# Fitting a minibinder to a DUF86 domain-containing protein

A glutamine sat at the center of the binding site on this target, a DUF86 domain-containing protein from Desulfosporosinus. Its side chain can both form hydrogen bonds and pack against nonpolar groups, and it did both with the 66-residue starting minibinder. All structures and binding effects described here were predicted by computation, and none was measured.

Target sequence: MVNRTKVERQLELIKEYLEFLQEIQTLPEDEFSATKRNFHSAERCLQLVIECLINIGNHIISDQSLRAPKDYADIFKVLAENCILLTEDALTLKQMVQFRNRLVHVYWDIEPKVLWQIIREELGDIERCARNLAKYAQNH

Starting binder sequence: SAERLHKALRLALLFLRYFPTNEDAEDTIAFLEEAVEEAEDDQRAKELLRRVEELNERVKRERAAQ

A model of the two together, with the target as the first chain:
């Protein structure tokens, strides 16, 4: 009961952040890079989406008593081991957690072209994974 | 799917180029190796994996030289 409410709150946050990132996804690289507001907002939104996915993944692991992950990136490998995620999706999410860890713990900013490329290439898979994890948590 | 596996491999190349990290890279590469092995006849995935492994070795050499 309480755990479902936490997952639902995370999903509402993800939807909000993804709507913004989807607008960014349509921008040419030079327009994205020229606007500090878009760059910093997109960076923050992507970080927060990844944190929401970490929270949902941890909830599923705890609720289903799965293998304890070694770190945040290992969460998605645990989910793939239990057939909750496709292996390919777990690979992407694991790498996105590693990216998020860099955003939180390093002194320098990511290059705008790299962030633009991640948003352009990976956002669709992130959205699908969020939807699939939400469905899993609701049904189990 | 093959497309998603190829994207995951290309993401690894992107991260190794711009965010080289030893411990995270090794775990991710091991996981990619498992996935490519399960894909069996995906020559593109095998080529991408080779490039990931080569770039990781270059990153490790450059860091050891510092």
């Amino acid at each position: 009961m309480v755990n479902r409410t936490k997952v639902e709150r995370q999903l509402e946050l993800i939807k909000e952040y993804l709507e913004f990132l989807q607008e960014i996804q349509t921008l040419p690289e030079d327009e994205f890079s020229a606007t500090k507001r878009n760059f910093h907002s997109a960076e923050r939104c992507l970080q927060l989406v990844i944190e929401c996915l970490i929270n949902i993944g941890n909830h599923i692991i705890s609720d289903q008593s799965l293998r304890a992950p070694k770190d945040y990136a290992d969460i998605f490998k645990v989910l793939a081991e239990n057939c909750i995620l496709l292996t390919e999706d777990a690979l992407t999410l694991k790498q996105m957690v590693q990216f998020r860890n860099r955003l939180v713990h390093v002194y320098w900013d990511i290059e705008p072209k790299v962030l633009w490329q991640i948003i352009r290439e990976e956002l669709g898979d992130i959205e699908r994974c969020a939807r699939n994890l939400a469905k899993y948590a609701q049904n189990h | 799917s093959a497309e998603r596996l190829h994207k995951a491999l290309r993401l690894a190349l992107l991260f190794l180029r711009y965010f080289p990290t030893n411990e995270d890279a090794e775990d991710t590469i091991a996981f990619l190796e498992e996935a490519v092995e399960e894909a069996e006849d995906d020559q593109r995935a095998k080529e991408l994996l080779r490039r990931v492994e080569e770039l990781n070795e270059r990153v490790k050499r450059e860091r050891a030289a510092q």

That glutamine, target Q95, hydrogen-bonded to the backbone of binder A8 and A12. The binder's first helix ran past it toward target F99, V114 and I118, while the second helix covered target T87, A90 and L91. Each step made one substitution in the working design, meaning the best variant up to that point, and was judged against it.

## 1. F15I

Binder F15, in the first helix, rested against target Q95, F99 and I118. Replacing it with isoleucine produced a large predicted loss, and the starting sequence remained the working design.

The variant could not be placed reliably on the target, so its contacts were unknown. In this sequence, the shorter, branched side chain may have left too much of the ring's space empty.

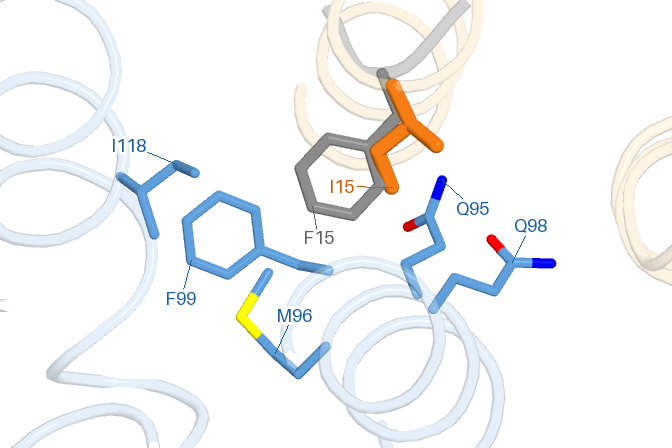
Binder F15I, with the old side chain in gray, the new one in orange, and target Q95, M96, Q98, F99 and I118 in blue. These views use one predicted model apiece and draw its polar contacts as dashes; some don't hold up in repeat predictions, and the text doesn't count them.

## 2. A35Y

Tyrosine replaced binder A35, a second-helix residue that only grazed target T87 and L91. The variant came out far behind in the prediction and was set aside.

Y35 lay against target T87, E88 and L91 and hydrogen-bonded to E88. Elsewhere, binder L14 lost contact with target I118, and binder Y18 lost its hydrogen bond to target K113. The bulky ring may have shifted the binder, gaining local contacts at the expense of the overall fit.

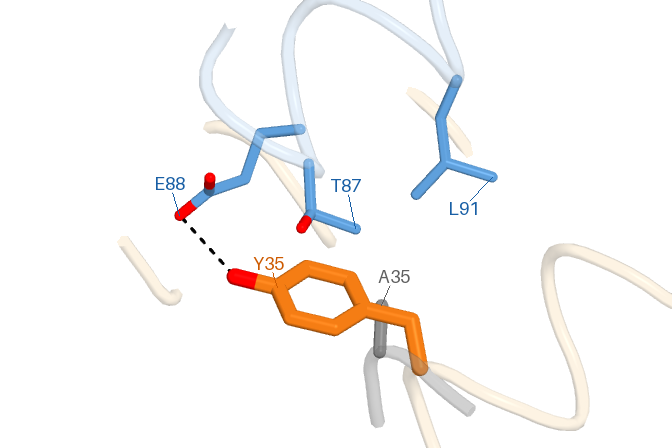
Binder A35Y beside target T87, E88 and L91.

## 3. L32F

Binder L32, in the second helix, leaned on target L91. Substituting phenylalanine was predicted to strengthen binding, and this variant became the working design.

F32 kept the L91 contact and also reached target Q95, although binder L14 no longer met target I118. The broader, flat side chain probably covered the surface between L91 and Q95 more fully.

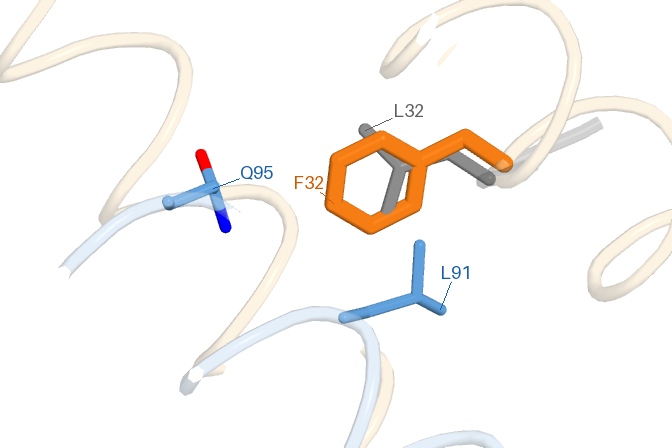
Binder L32F with target L91 and Q95.

## 4. R4L

Early in the first helix, binder R4 lay against target E88 and R128, the latter sharing its positive charge. Leucine at this position was strongly disfavored by the calculation, so R4 stayed.

No dependable model of the complex emerged. Arginine's long, polar side chain may have suited this charged edge, which included the acidic target residues E88, D89 and D125, well enough to outweigh repulsion from R128.

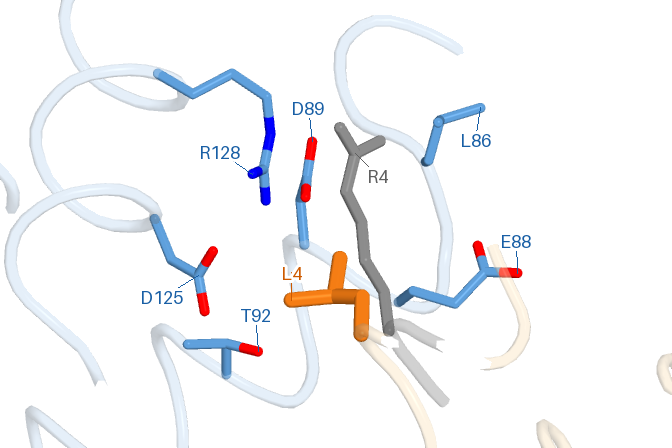
Binder R4L among target L86, E88, D89, T92, D125 and R128.

## 5. D27L

Binder D27, in the second helix, formed salt bridges with target K70 and K94. With leucine there, the design was expected to be a much weaker binder and was not carried forward.

L27 only brushed K94. Binder R4 gained a salt bridge to target D89, but binder Y18 and T28 lost their packing against target E111 and Q95, respectively. The likely cost was leaving two lysines without their negatively charged partner.

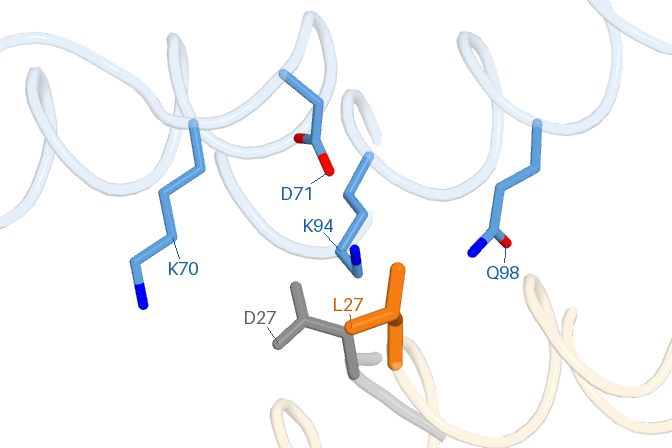
Binder D27L near target K70, D71, K94 and Q98.

## 6. A35L

This step exchanged binder A35, with its faint contacts to target T87 and L91, for leucine. The result was a large predicted loss, and alanine was retained.

The calculation gave no trustworthy binding arrangement. Since both a nonpolar leucine and an aromatic tyrosine had fared poorly here, size seemed a more plausible cause than polarity.

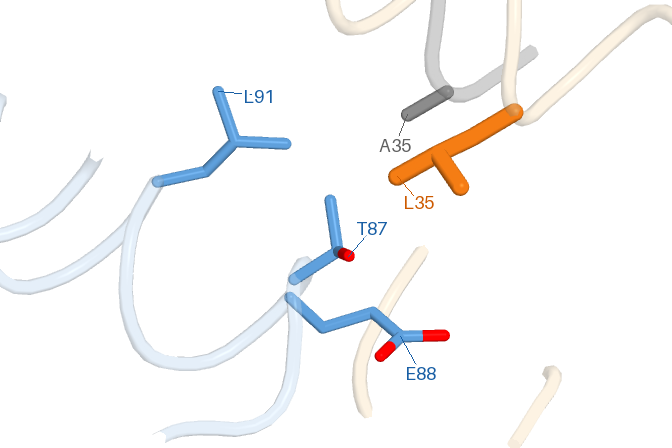
Binder A35L alongside target T87, E88 and L91.

## 7. A35I

Isoleucine next took the place of binder A35, at the fringe of target T87 and L91. It was predicted to weaken binding greatly, leaving the working design unchanged.

I35 pressed against both residues, binder T21 picked up target R102, and binder Y18 lost its packing with target E111. Taken together, the larger side chains suggested that the second helix passed too close to the target here to accept much more than a methyl group.

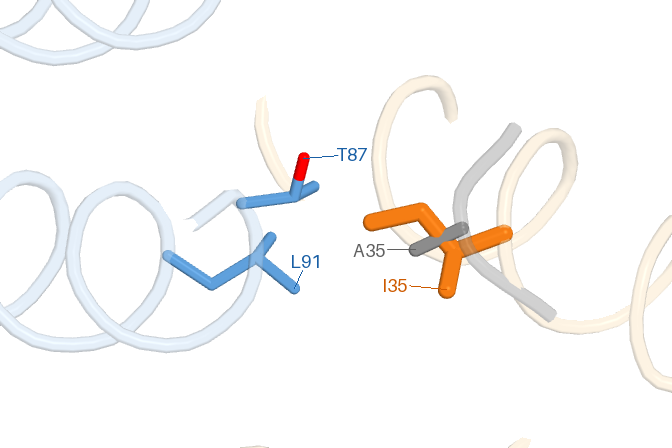
Binder A35I next to target T87 and L91.

## 8. F32W

Binder F32, which spanned target L91 and Q95, was changed to tryptophan. This variant came out well behind in the prediction, a large setback that left F32 in place.

W32 touched the same two residues. Binder R4 gained a salt bridge with target D89, while binder Y18 stopped packing against target E111. These contacts did not readily explain the size of the loss. Phenylalanine may simply have fitted a space that leucine underfilled and tryptophan crowded.

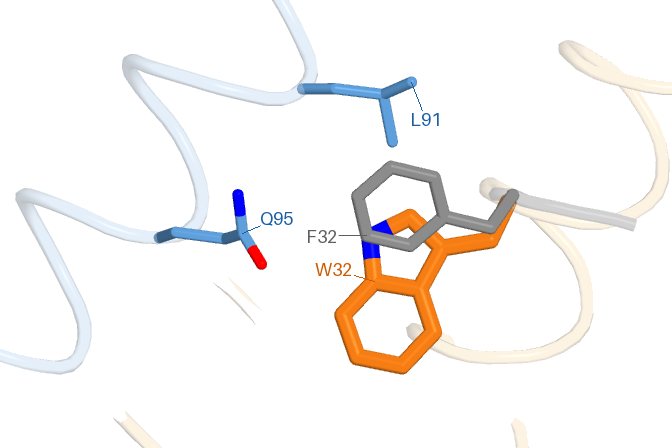
Binder F32W with target L91 and Q95.

## 9. L5H

In the first helix, binder L5 made only glancing contact with target E88 and L91. The calculation heavily disfavored histidine there, and leucine was kept.

The binder's position on the target became uncertain, leaving no contacts to interpret. Histidine's compact polar ring and lower tendency to form helices might have disturbed the binder itself.

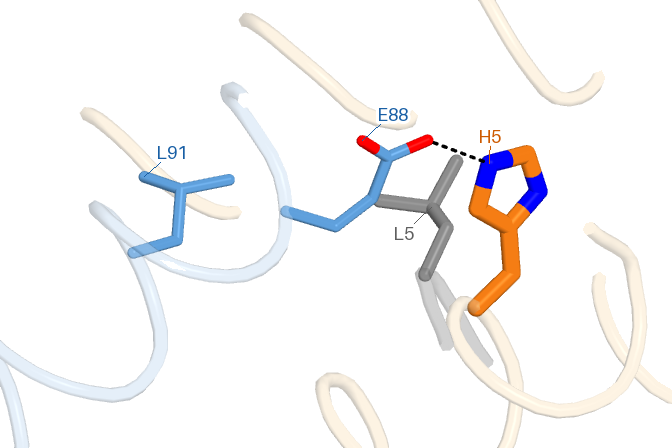
Binder L5H near target E88 and L91.

## 10. R17P

Proline replaced binder R17, which sat near the end of the first helix without any lasting contact with the target. The substitution brought a predicted gain and joined F32 in the working design.

P17 itself scarcely reached target R102, but its neighbors rearranged. Binder F15 gained target V114, binder Y18 traded packing with target E111 for I110, and binder F19 left target F99 and R102 for Q95. Proline restricts the backbone and cannot donate a helical hydrogen bond, so it probably reshaped the end of the helix and repositioned the nearby aromatic side chains.

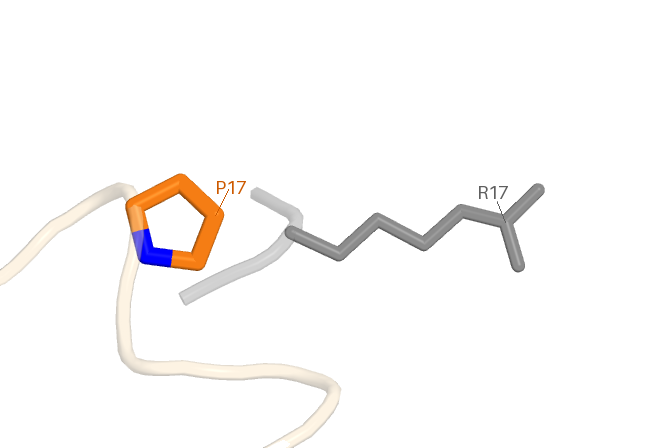
Binder R17P, with the old binder laid onto the new pose and no target residue close enough to be drawn.

## 11. F19Q

Binder F19, in the loop after the first helix, now lay against target Q95 and Q98. Changing it to glutamine was predicted to weaken binding, so phenylalanine remained.

Q19 touched and hydrogen-bonded to Q98 but no longer covered Q95. Binder T28 also gained a hydrogen bond to Q98, while binder D24 lost its packing there. The new hydrogen bonds, which must compete with water, apparently did not repay the loss of the ring.

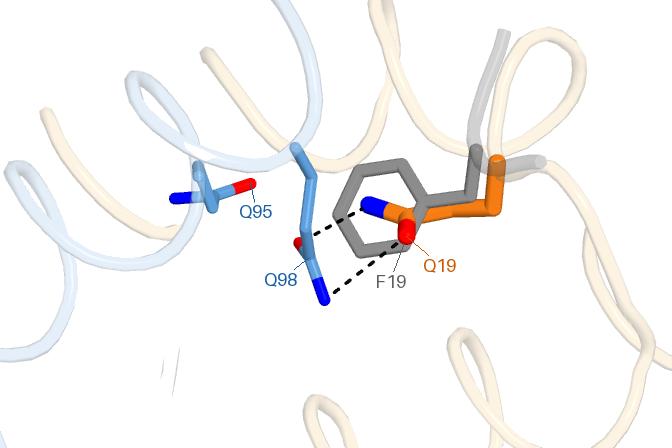
Binder F19Q beside target Q95 and Q98.

## 12. F15I

In the current working design, binder F15 contacted target Q95, M96, F99, V114 and I118. Substituted with isoleucine, the design came out ahead in the prediction, and I15 was carried forward.

I15 kept Q95, F99 and I118. Binder Y18 gained target F99, and binder F31 gained target K94. The same substitution had been a large predicted loss in step 1, before L32F and R17P were present. The rearrangement around nearby P17 may have let Y18 use space freed by the smaller residue, although neither earlier substitution was isolated as the cause.

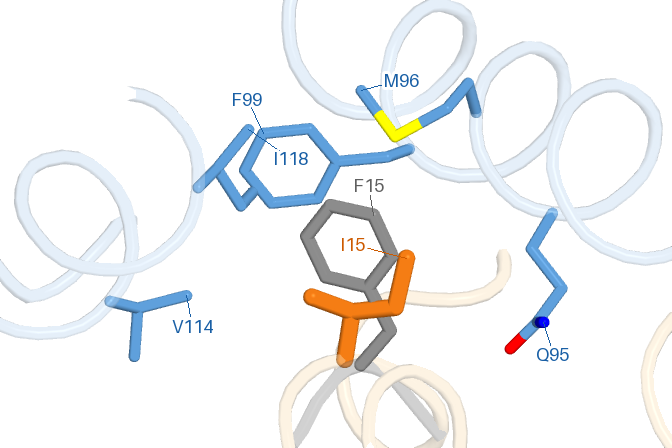
Binder F15I among target Q95, M96, F99, V114 and I118.

## 13. A12F

Binder A12, in the first helix, hydrogen-bonded through its backbone to target Q95. Phenylalanine there left predicted binding about the same, and the working design kept alanine.

F12 preserved the hydrogen bond and added packing against Q95. The backbone interaction, available to either residue, may have been what mattered at this position.

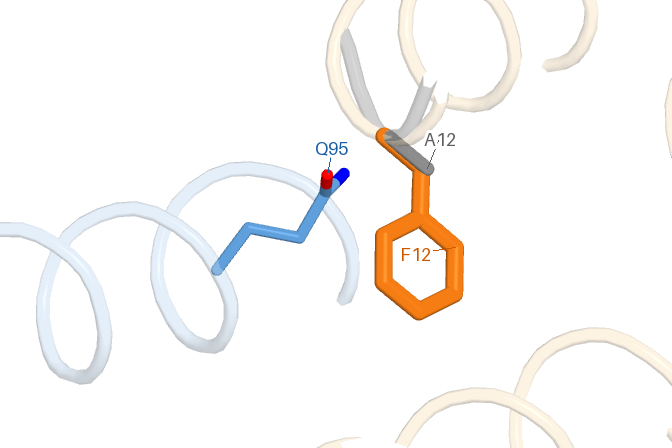
Binder A12F with target Q95.

## 14. F31Y

From the second helix, binder F31 covered target K77, T87, A90, L91 and K94. Tyrosine was neither favored nor disfavored by the calculation and was not adopted.

Y31 held all of those contacts except K94. The shared aromatic ring probably did most of the work, with the hydroxyl adding no clear advantage.

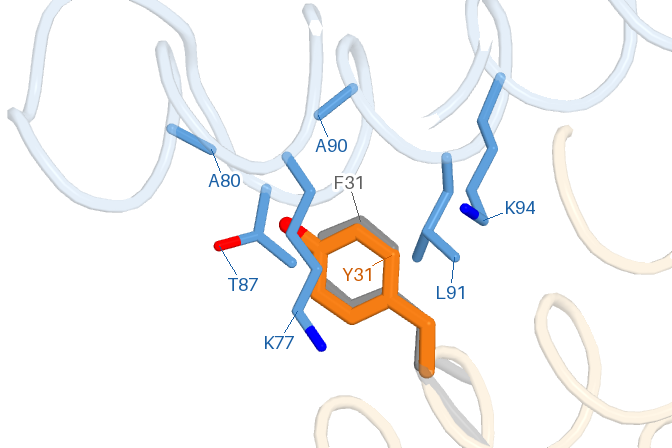
Binder F31Y with target K77, A80, T87, A90, L91 and K94.

## 15. L5R

Arginine replaced binder L5, which lightly touched target E88 and L91. The two designs came out roughly level in the prediction, so L5 stayed.

R5 formed a salt bridge with E88, perhaps too exposed to water to add much. Unlike histidine, arginine is flexible and favors helices, which could explain why it was tolerated here.

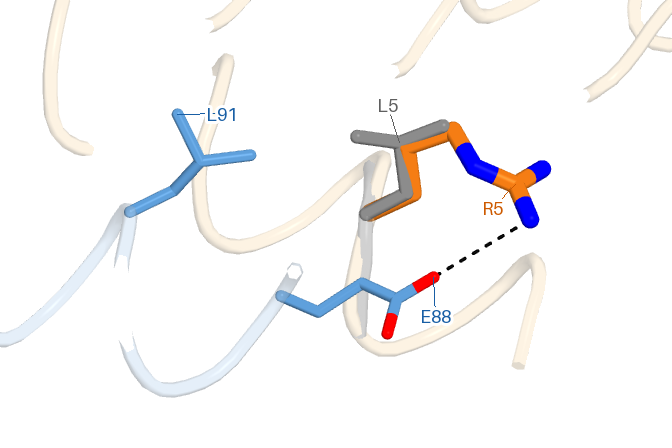
Binder L5R near target E88 and L91.

## 16. Y18I

Binder Y18, at the end of the first helix, nestled against target F99, R102, I110 and V114. Its backbone hydrogen-bonded to R102, and its side chain to the backbone of target E111. With isoleucine instead, the design was expected to bind about equally well, and tyrosine was retained.

I18 kept F99, I110 and the backbone bond to R102. Binder L11 gained target M96, while binder I15 lost target F99. Nonpolar bulk and the backbone bond seemed sufficient without the tyrosine hydroxyl.

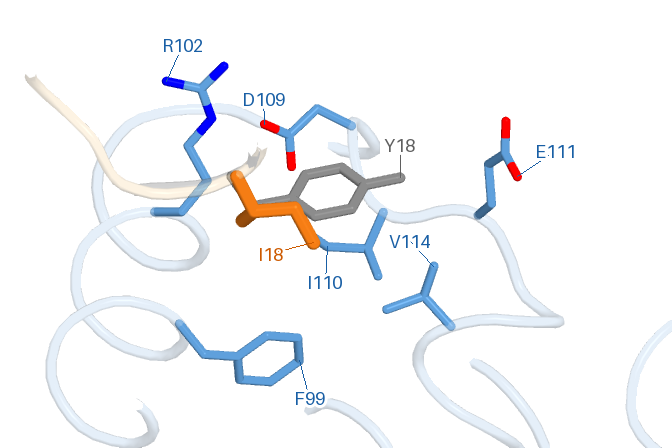
Binder Y18I among target F99, R102, D109, I110, E111 and V114.

## The resulting design

The best design overall carried F15I, R17P and L32F, and it came out far ahead of the starting sequence in the prediction, with a confidently modelled interface.

Final binder sequence: SAERLHKALRLALLILPYFPTNEDAEDTIAFFEEAVEEAEDDQRAKELLRRVEELNERVKRERAAQ

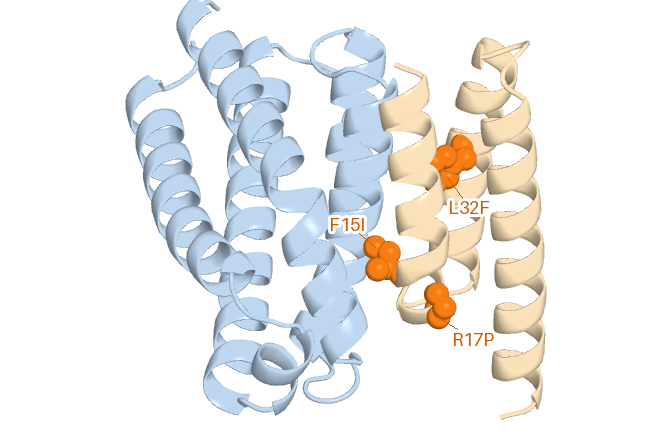
The whole final complex, with the target in pale blue, the binder in pale orange, and the side chains that differ from the start as orange spheres.

## What this target wanted from a binder

The predictions favored nonpolar side chains gathered around target Q95, supplied by binder L11, I15, F19 and F32, alongside backbone hydrogen bonds from positions 8 and 12. Phenylalanine was preferred to leucine or tryptophan at position 32, and to glutamine at 19. On either side, an aromatic ring at binder position 31 covered the patch around target L91, and tyrosine or isoleucine at 18 served against target F99 and I110. Proline was favored at binder position 17, and isoleucine at 15 was favored only with P17 and F32 already present.

At the charged edges, the calculation preferred keeping binder D27 opposite target K70 and K94, and binder R4 beside target E88. It argued against leucine at either position, histidine at 5, and bulky replacements for alanine at 35. Added contacts alone did not ensure a predicted gain, so side-chain size, charge and the surrounding sequence had to be weighed together.